Student: This site on the basal-body rod modification protein FlgD mixes hydrophobic and polar side chains on its strands, beside loops rich in asparagine and acidic residues. How does a nanobody cover the greasy parts without leaving polar groups buried and unpaired?

The target: MTIGSIANAASSNNSTTALNKLSNDLDSFLLILTTQLQNQDPLSPMDSSEFTNQLVQFANVEQAIQQSGYLENLVNLQKSNEVIGAVSYVGKTVEVDHNEFHKEADSGATLKYTLPEGARSATLLVMDDKNDVVSIVPVDAKTGEGSYEWDGKNASGDHFPSGAYSFQINAVDDNNNAIVEGVTYASSGKVTGVEYGDGKTILQMGSVQVDLSKVKAVTESSAQGS

The starting nanobody: EVQLVESGGGLVQPGGSLRLSCAASGFTDRRYIMAWFRQAPGKEREGVSGIQSLLGSTYYADSVKGRFTISSDNAKNTVYLQMNSLRPEDTAVYYCARTRGLQFKKNMEDDMDYWGKGTLVTVSS

Co-folded model of the target and the binder:
């Protein structure tokens, strides 16, 4: 067992576990050292420089573990503050950098996107939660920001079911080749809840979940009501 | 049972042409991308071309633009890759792949749900 092995454990997110492992490894090291001292040939004494170097390595590992523990605490505190702040979004409308959105039973959605340079034409597709296309719309291929107001209705004028939907842009360049980079998406929706799990703060937007880091804007939910 | 079967590989001289076919069977989805990938000896597998079922949009890697053409025959559930002006660097095993979806992405390999076994194309004097 080496100091390097202990240092690798200290770089984990489990600082308490790493400290316990270091303590056990130190005890094992001291036992071995004590055994060597009890059995050491007097004509070949242990090099004090080597012992000192090993103690320095243990101290360096202990400091690294403690620094990692402080960083872990700071990250946890930051995450707790993030969740508390995110709770204030509940009931408000947020715009997120995400292509999934929740459709209410009696409304459509505003679908925002950006197009890179070089798009000659573009088609917006809206899809349901089974990945079936429910709307196909040609859109302006202008570079930069664009918007489409989806009414949420089928050909008969009836609303599609409420639930999770998504949209995408299929854009082509002057050579009729698909553009695979530079398209971005944004959608808006009412925040219905906040969850924390797996190190992430997640906004619930009806039937859609979005990482808090994707929030672009927050507004009062005046027109969409409860 | 779903299956993708490639055919049409072989030995060809530089400047020559080959047409690869990928027959799809057992699939019921109407919204898909079918794509060709290739892997040269000692290299990572790379995307070559793709075709999208709904709009018929196509994608070509820069290395093959103007030389390769992808097309489909929905009646036969078959996608073709016409390869013209072949070069020695086009030598590779060519794979057909398919995913449910309609959007081309830069690193599409990770999104592919189904793969064929591949067909060898050798471009040599």
């Amino acid at each position: 067992m080496t100091i390097g092995s202990i240092a690798n454990a200290a770089s984990s997110n489990n600082s308490t576990t790493a400290l316990n492992k270091l303590s056990n490894d130190l005890d094992s090291f001291l036992l071995i050292l004590t055994t060597q001292l009890q059995n050491q040939d007097p004509l070949s004494p242990m090099d004090s420089s080597e012992f000192t170097n090993q103690l320095v390595q243990f101290a360096n590992v202990e400091q690294a573990i403690q620094q990692s523990g402080y960083l872990e605490n700071l990250v946890n505190l930051q995450k707790s503050n993030e969740v508390i702040g995110a709770v204030s979004y509940v009931g408000k409308t947020v715009e997120v950098d995400h292509n999934e959105f929740h459709k209410e039973a009696d409304s459509g959605a505003t679908l925002k996107y950006t197009l890179p340079e070089g798009a000659r034409s573009a088609t917006l597709l809206v899809m349901d939660d089974k990945n079936d296309v429910v709307s196909i719309v040609p859109v302006d291929a202008k570079t930069g920001e664009g918007s489409y107001e989806w009414d949420g209705k089928n050909a008969s004028g009836d609303h599609f079911p409420s639930g999770a939907y998504s949209f995408q842009i299929n854009a082509v360049d002057d050579n009729n080749n698909a553009i695979v980079e530079g398209v971005t998406y944004a959608s808006s929706g009412k925040v219905t809840g906040v969850e924390y799990g797996d190190g992430k703060t997640i906004l619930q937007m009806g039937s859609v979940q979005v990482d808090l880091s994707k929030v672009k804007a927050v507004t009062e939910s005046s027109a969409q009501g409860s | 049972e779903v299956q993708l079967v490639e055919s049409g590989g072989g030995l060809v001289q530089p400047g020559g042409s080959l047409r690869l076919s990928c027959a799809a069977s057992g699939f019921t989805d109407r919204r898909y991308i079918m794509a060709w990938f290739r892997q040269a000896p000692g290299k990572e597998r790379e995307g070559v071309s793709g075709i999208q079922s709904l709009l018929g949009s196509t994608y070509y890697a820069d290395s093959v633009k103007g030389r390769f053409t992808i097309s489909s025959d929905n009646a036969k559930n078959t996608v073709y890759l016409q390869m013209n002006s072949l070069r020695p660097e086009d030598t590779a095993v060519y794979y057909c792949a398919r995913t449910r979806g309609l959007q081309f992405k830069k690193n599409m390999e990770d999104d592919m749900d189904y793969w064929g076994k591949g067909t060898l194309v050798t471009v040599s004097s």

Tutor: Each step tests that by mutating the parent sequence, meaning the best design so far. Structures and outcomes alike are model predictions, so experiments might show something different. Numbering runs sequentially along each chain, without an antibody scheme.

Student: What is your best estimate for R31Y with T58I: do they strengthen, weaken or preserve binding?

Tutor: They strengthen it greatly, by this estimate, and both are kept. In CDR1, Arg31 only grazes the target's Val133, whereas Tyr31 lies against both Val133 and Asp132. In CDR2, Ile58 retains threonine's backbone hydrogen bond to target Ala178. The aromatic ring looks the likelier contributor, but the mutations arrive together.

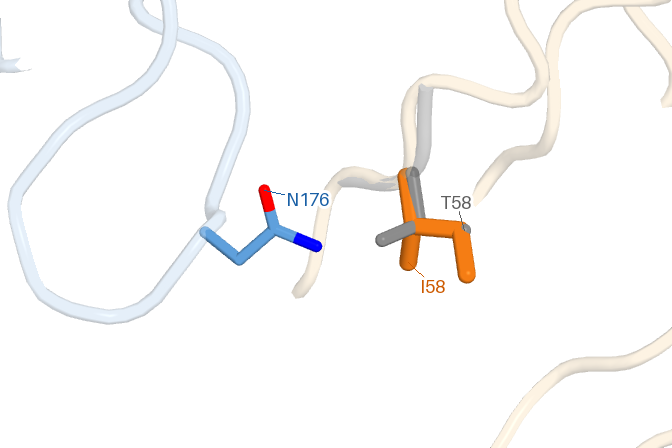
T58I near target Asn176, with the old side chain gray, the new one orange and the target blue. Here and below, any dashes link polar atoms that lie close in one sampled model; only those that persist from model to model count as bonds in the text.

Student: Evaluate D29G, S57I and L102F: better binder, worse or equivalent?

Tutor: A better binder, as predicted, and all three carry forward. Ser57 hardly reaches target Val172, while Ile57 rests on Val172, Asn170 and Ala178. In CDR3, Phe102 keeps leucine's contact with target Leu125 and adds Met127 and Val133, although a backbone bond to Gln168 goes and the binder's Leu54 leaves Val133. Position 29 makes no lasting contact either way. Broader hydrophobic coverage plausibly explains the gain.

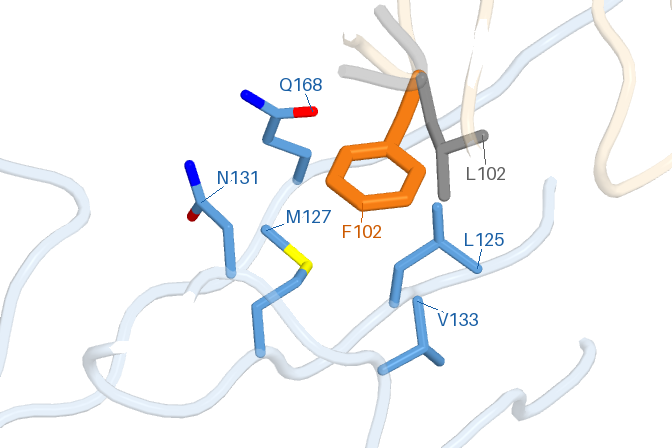
L102F with target Leu125, Met127 and Val133.

Student: How does F102L with F104H fare against the parent sequence?

Tutor: It fares far worse in the prediction. Leu102 holds only target Met127, and His104 trades target Ala178 for Gln168 and Tyr185. Although the histidine hydrogen-bonds to Tyr185, the binder's Gln103 loses its bonds to that residue and Ile169, and Arg100 loses its salt bridge to target Asp132. The damage seems to spread along CDR3, and neither mutation stays.

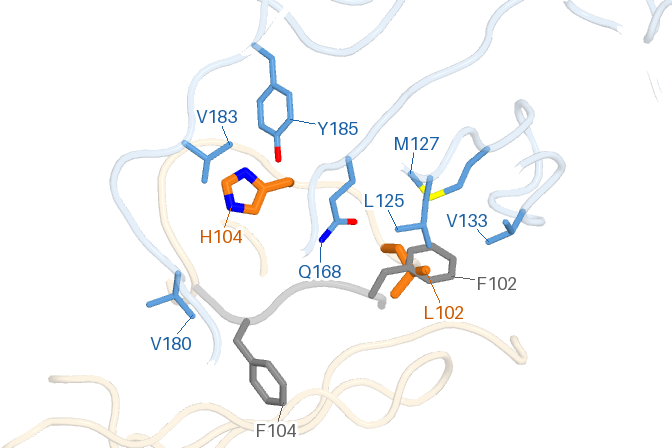
F102L and F104H with target Leu125, Met127, Gln168 and Tyr185.

Student: Would you expect Q103L with F104W to strengthen, weaken or preserve binding?

Tutor: I expect them to weaken it severely, so they are dropped. Leucine cannot make Gln103's side-chain hydrogen bonds to target Tyr185 and the Ile169 backbone, and tryptophan adds bulk where Phe104 meets target Ala178. Either could hurt, but the variant has no reliable modelled placement to inspect.

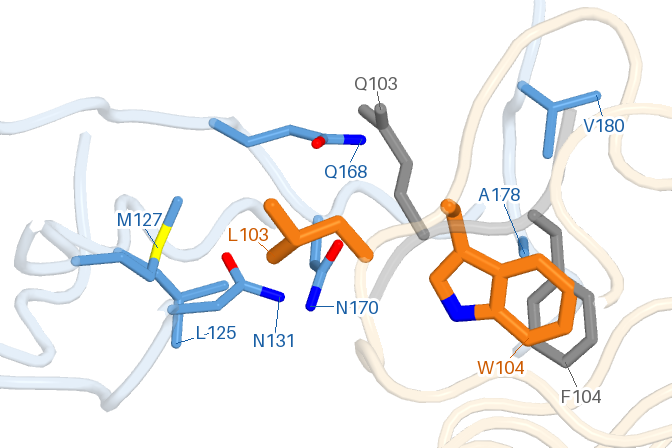
Q103L and F104W with target Gln168, Asn170, Ala178 and Val180.

Student: Is I58R a better binder, a worse one or equivalent?

Tutor: About equivalent, by prediction, and Ile58 stays. Arginine makes the same backbone-to-backbone bond with target Ala178 as isoleucine and threonine, which suggests that the side chain matters little here.

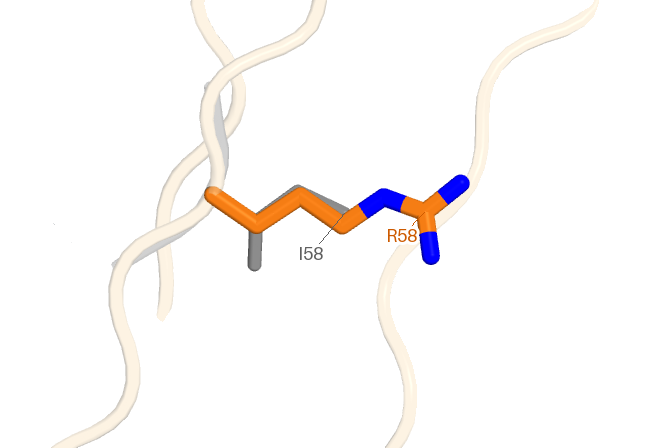
I58R, with no target residue close enough to draw.

Student: How does R100K with F102A fare?

Tutor: It is predicted to fare worse, so the parent sequence stands. Arg100 pairs with target Asp132 and bonds to the backbone of Lys130 and Asn131. Lys100 merely brushes those last two, perhaps because one amine cannot replace a branched guanidinium group. Ala102 keeps the backbone bond to target Asn170 but gives up the ring's packing on Leu125, Met127 and Val133. Both losses may count.

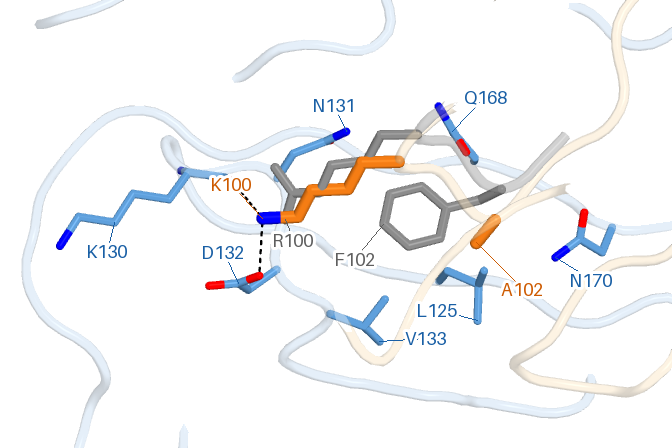
F102A and R100K with target Leu125, Lys130, Asp132 and Val133.

Student: What is your estimate of the effect of F104S on binding?

Tutor: It strengthens binding, by this estimate, and joins the parent sequence. Phe104 leans on target Ala178, whereas Ser104 sits against Thr184 and hydrogen-bonds to the Tyr185 backbone. The nanobody also shifts. Its Tyr31 leaves target Asp132 and gains Leu125 and Met127, and its Arg30 backbone bonds to Asp132. The price is Arg100's salt bridge and Leu54's contact with target Leu125. A small polar residue apparently permits a better overall fit.

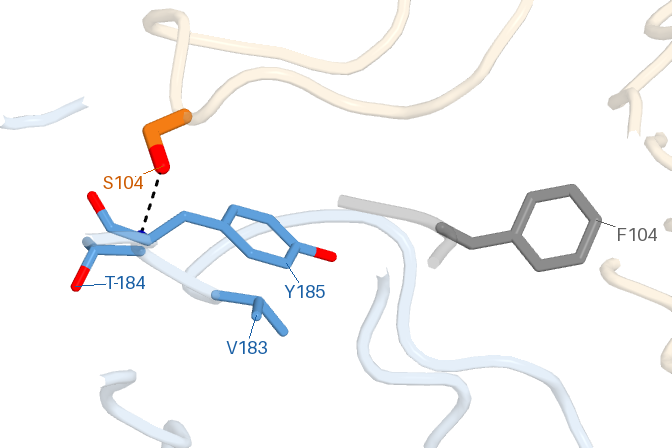
F104S with target Val183, Thr184 and Tyr185, the old binder laid onto the new pose.

Student: Evaluate Q52Y, Q103P and M108Y: better, worse or equivalent?

Tutor: A much worse binder, computationally, with no trustworthy pose, so none is kept. In the parent sequence, Gln52 lies against target Asn170 and Met108 against Val180, while Gln103 now makes only glancing contacts. The tyrosines might crowd the interface, or proline might distort CDR3, but these causes cannot be separated.

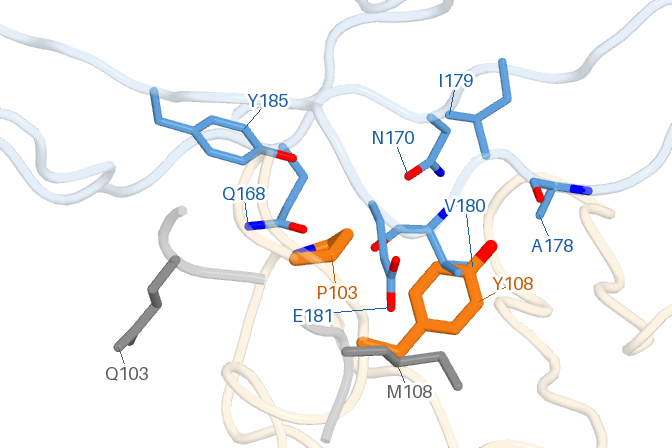
M108Y and Q103P laid onto the earlier pose, with target Asn170, Val180 and Tyr185.

Student: How does the Y31K and I33R variant compare?

Tutor: It fares far worse in the model, finds no convincing placement and is discarded. Tyr31 covers target Leu125, Met127, Val133 and Gln168 and hydrogen-bonds to Asn170, while Ile33 just skims Gln168. Replacing the ring and putting two positive charges near that largely hydrophobic patch is probably costly, despite the acidic residues nearby.

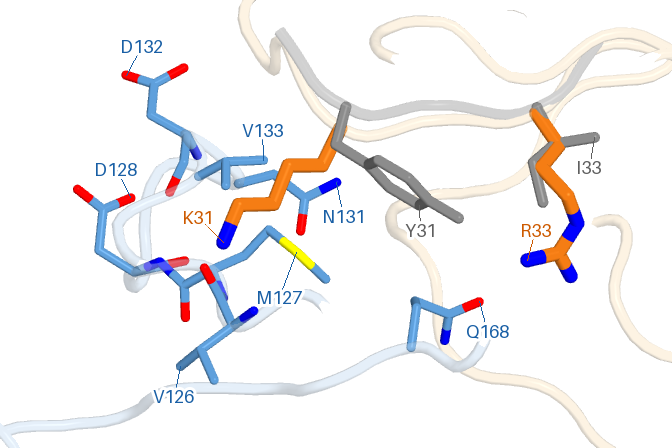
Y31K and I33R laid onto the earlier pose, with target Met127, Val133 and Gln168.

Student: Do R30P and L55V strengthen, weaken or preserve binding, by your estimate?

Tutor: They weaken it sharply, by this estimate, leaving the pose uncertain, and neither stays. Arg30 bonds through its backbone to target Asn131 and Asp132, and proline restricts the backbone and lacks an amide hydrogen. Leu55 reaches target Thr123 and Leu125, which the shorter valine may miss.

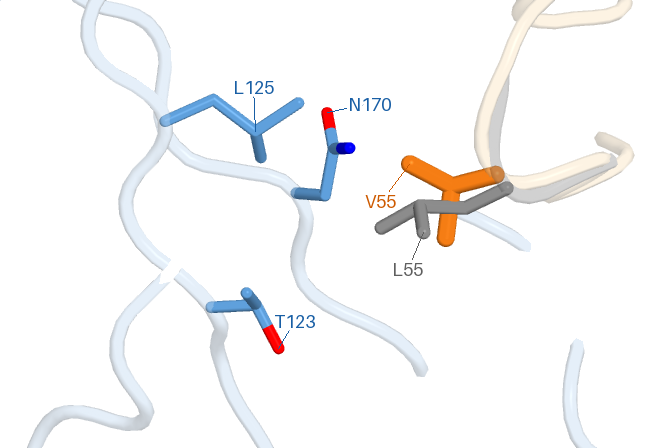
L55V with target Thr123, Leu125 and Asn170.

Student: Evaluate S104N with M108F: better binder, worse or equivalent?

Tutor: A better predicted binder, and both enter the parent sequence. Asn104 preserves serine's contacts with target Thr184 and the Tyr185 backbone, then adds packing against Tyr185 and a bond to the Asp97 backbone. An amide can both donate and accept hydrogen bonds, which may suit this spot. Further along CDR3, Phe108 keeps methionine's contact with target Val180 and gains packing and a backbone bond with Glu181. Either mutation, or both, could be responsible.

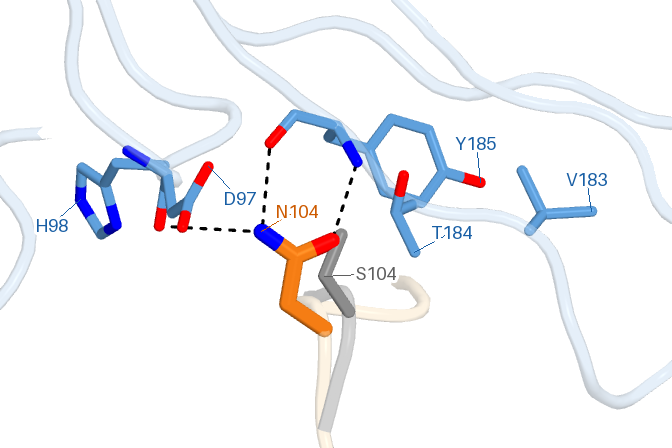
S104N with target Asp97, Thr184 and Tyr185.

Student: How do T28I, Y59L and N107Q fare together?

Tutor: Far worse, as computed, with no dependable pose, so all are dropped. Thr28 and Asn107 scarcely meet target Lys130 and Glu181, respectively, whereas Tyr59 in CDR2 rests on Val180. Losing that ring is the natural suspect, though this step does not isolate it.

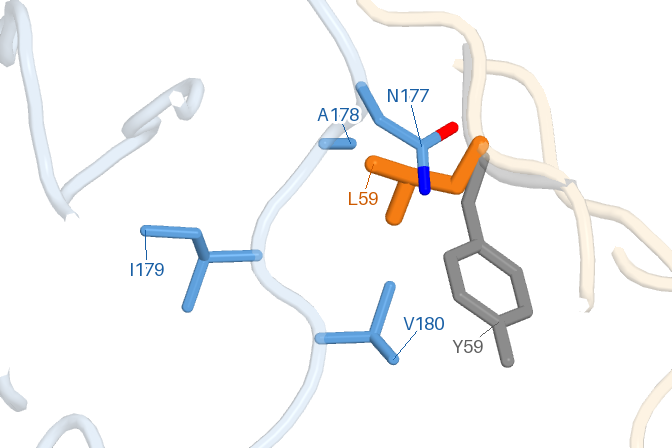
Y59L laid onto the earlier pose, with target Asn177, Ala178 and Val180.

Student: And your estimate for R30L?

Tutor: It roughly preserves binding, by this estimate, and Arg30 remains. Leucine makes the same backbone bonds to target Asn131 and Asp132 and still lies against Asp132, so the positive charge seems dispensable.

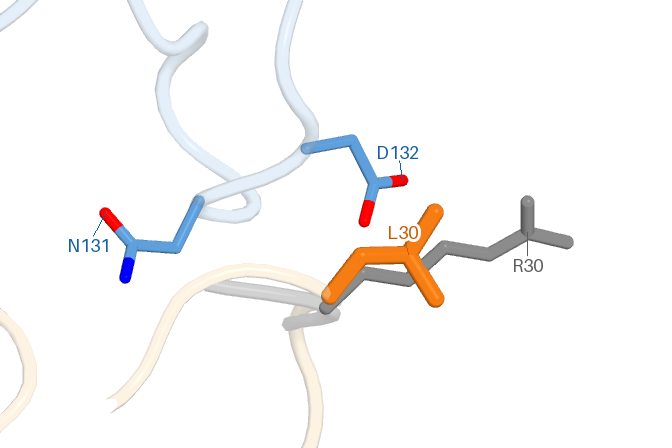
R30L with target Asn131 and Asp132.

Student: Is R30F with L55K better, worse or equivalent?

Tutor: A far worse binder, by prediction, so the parent sequence is unchanged. Leu55 sits against target Thr123, Leu125 and Asn170, where lysine would bring a charge with no obvious partner. Since position 30 accepts leucine, I suspect the lysine more, but without a credible pose or a separate test, Phe30 cannot be cleared.

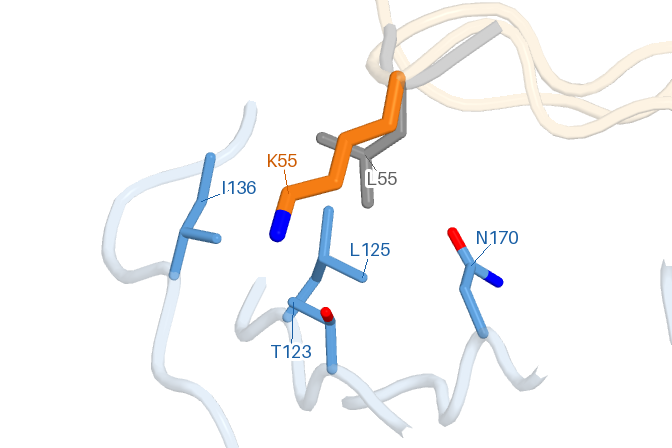
L55K laid onto the earlier pose, with target Thr123, Leu125, Ile136 and Asn170.

Student: How does the combination of F102N, N104L and F108L fare?

Tutor: It is modelled to fare much worse and is set aside. Phe102, by now against target Val180 and backbone-bonded to Gln168, gives way to an asparagine at Leu125 and Asn170. Leu104 cannot make the amide's bonds to target Asp97 and Tyr185 and lies on Ala178, while Leu108 has no stable contact. The nanobody shifts: Leu54 gains packing, but Arg30 loses its backbone bonds and Tyr31 swaps target Leu125 for Asp132. CDR3 thus seems to help position CDR1.

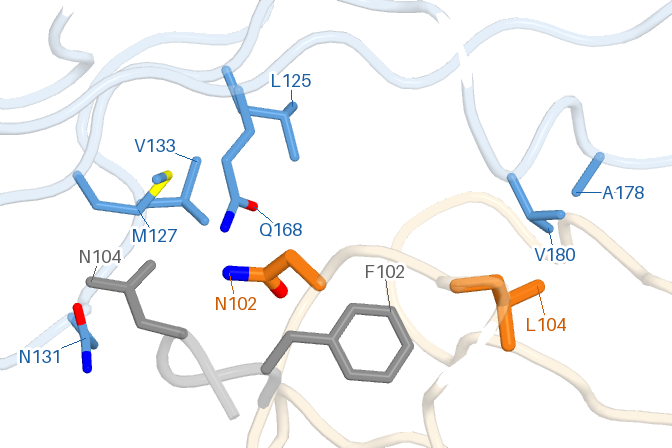
F102N and N104L with target Leu125, Ala178 and Val180, the old binder laid onto the new pose.

Student: Would R30S strengthen, weaken or preserve binding?

Tutor: It is expected to leave binding about the same, so Arg30 is retained. Serine keeps both backbone bonds, exchanging packing on target Asp132 for a hydrogen bond to the Val133 backbone. As with leucine, the main chain appears to do the work.

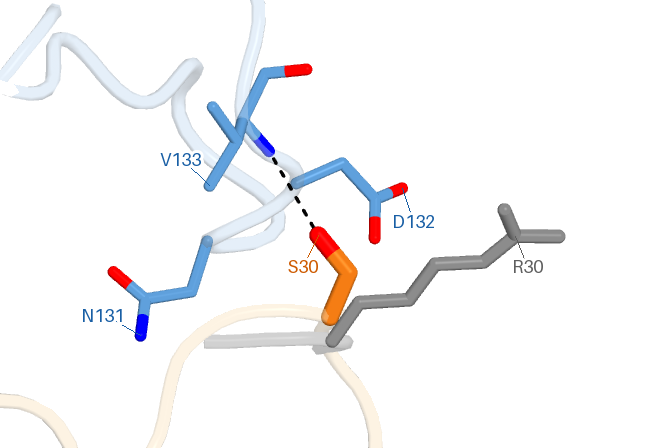
R30S with target Asn131, Asp132 and Val133.

Student: Evaluate Y59R with G101D: better, worse or equivalent?

Tutor: A much worse predicted binder, with no reliable placement, and neither is kept. Arginine puts a charge where Tyr59 covers target Val180. Gly101 only grazes target Gln168, but aspartate could crowd that spot or restrict how CDR3 bends. The contacts cannot tell us which matters more.

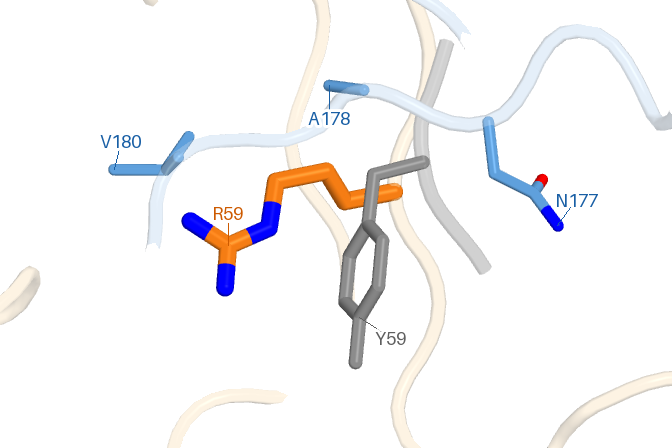
Y59R with target Asn177, Ala178 and Val180.

Student: Which design comes out best overall?

Tutor: The one carrying D29G, R31Y, S57I, T58I, L102F, F104N and M108F. It is predicted to bind far better than the start, with a confidently modelled interface.

Its sequence: EVQLVESGGGLVQPGGSLRLSCAASGFTGRYYIMAWFRQAPGKEREGVSGIQSLLGIIYYADSVKGRFTISSDNAKNTVYLQMNSLRPEDTAVYYCARTRGFQNKKNFEDDMDYWGKGTLVTVSS

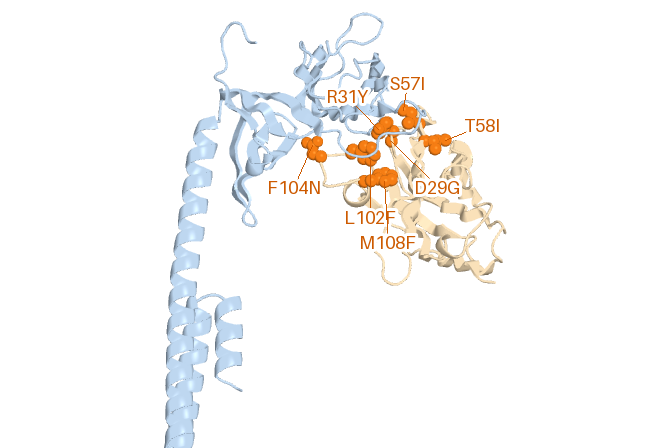
The final complex, with the target pale blue, the binder pale orange and side chains that differ from the start as orange spheres.

Student: So what does this target want from a binder?

Tutor: The predictions favor hydrophobic cover bordered by hydrogen bonds to the target's backbone. The binder's aromatic Tyr31 covers target Leu125, Met127 and Val133. Aliphatic Leu55 and Ile57 flank target Asn170, and the rings of Tyr59, Phe102 and Phe108 gather around target Val180. Those preferences rest on combined mutations, so individual shares are uncertain. Position 104 favors a small polar side chain, serine or asparagine, that reaches the backbone of target Tyr185.

Binder positions 30 and 58 contribute mainly backbone bonds and accept several side chains. The predictions discourage variants that put charge at 31, 33, 55, 59 or 101, introduce proline at 30 or 103, or remove the rings around Val180. Despite the target's acidic loops, they favor close packing and well-placed neutral hydrogen bonds, even at the cost of a salt bridge.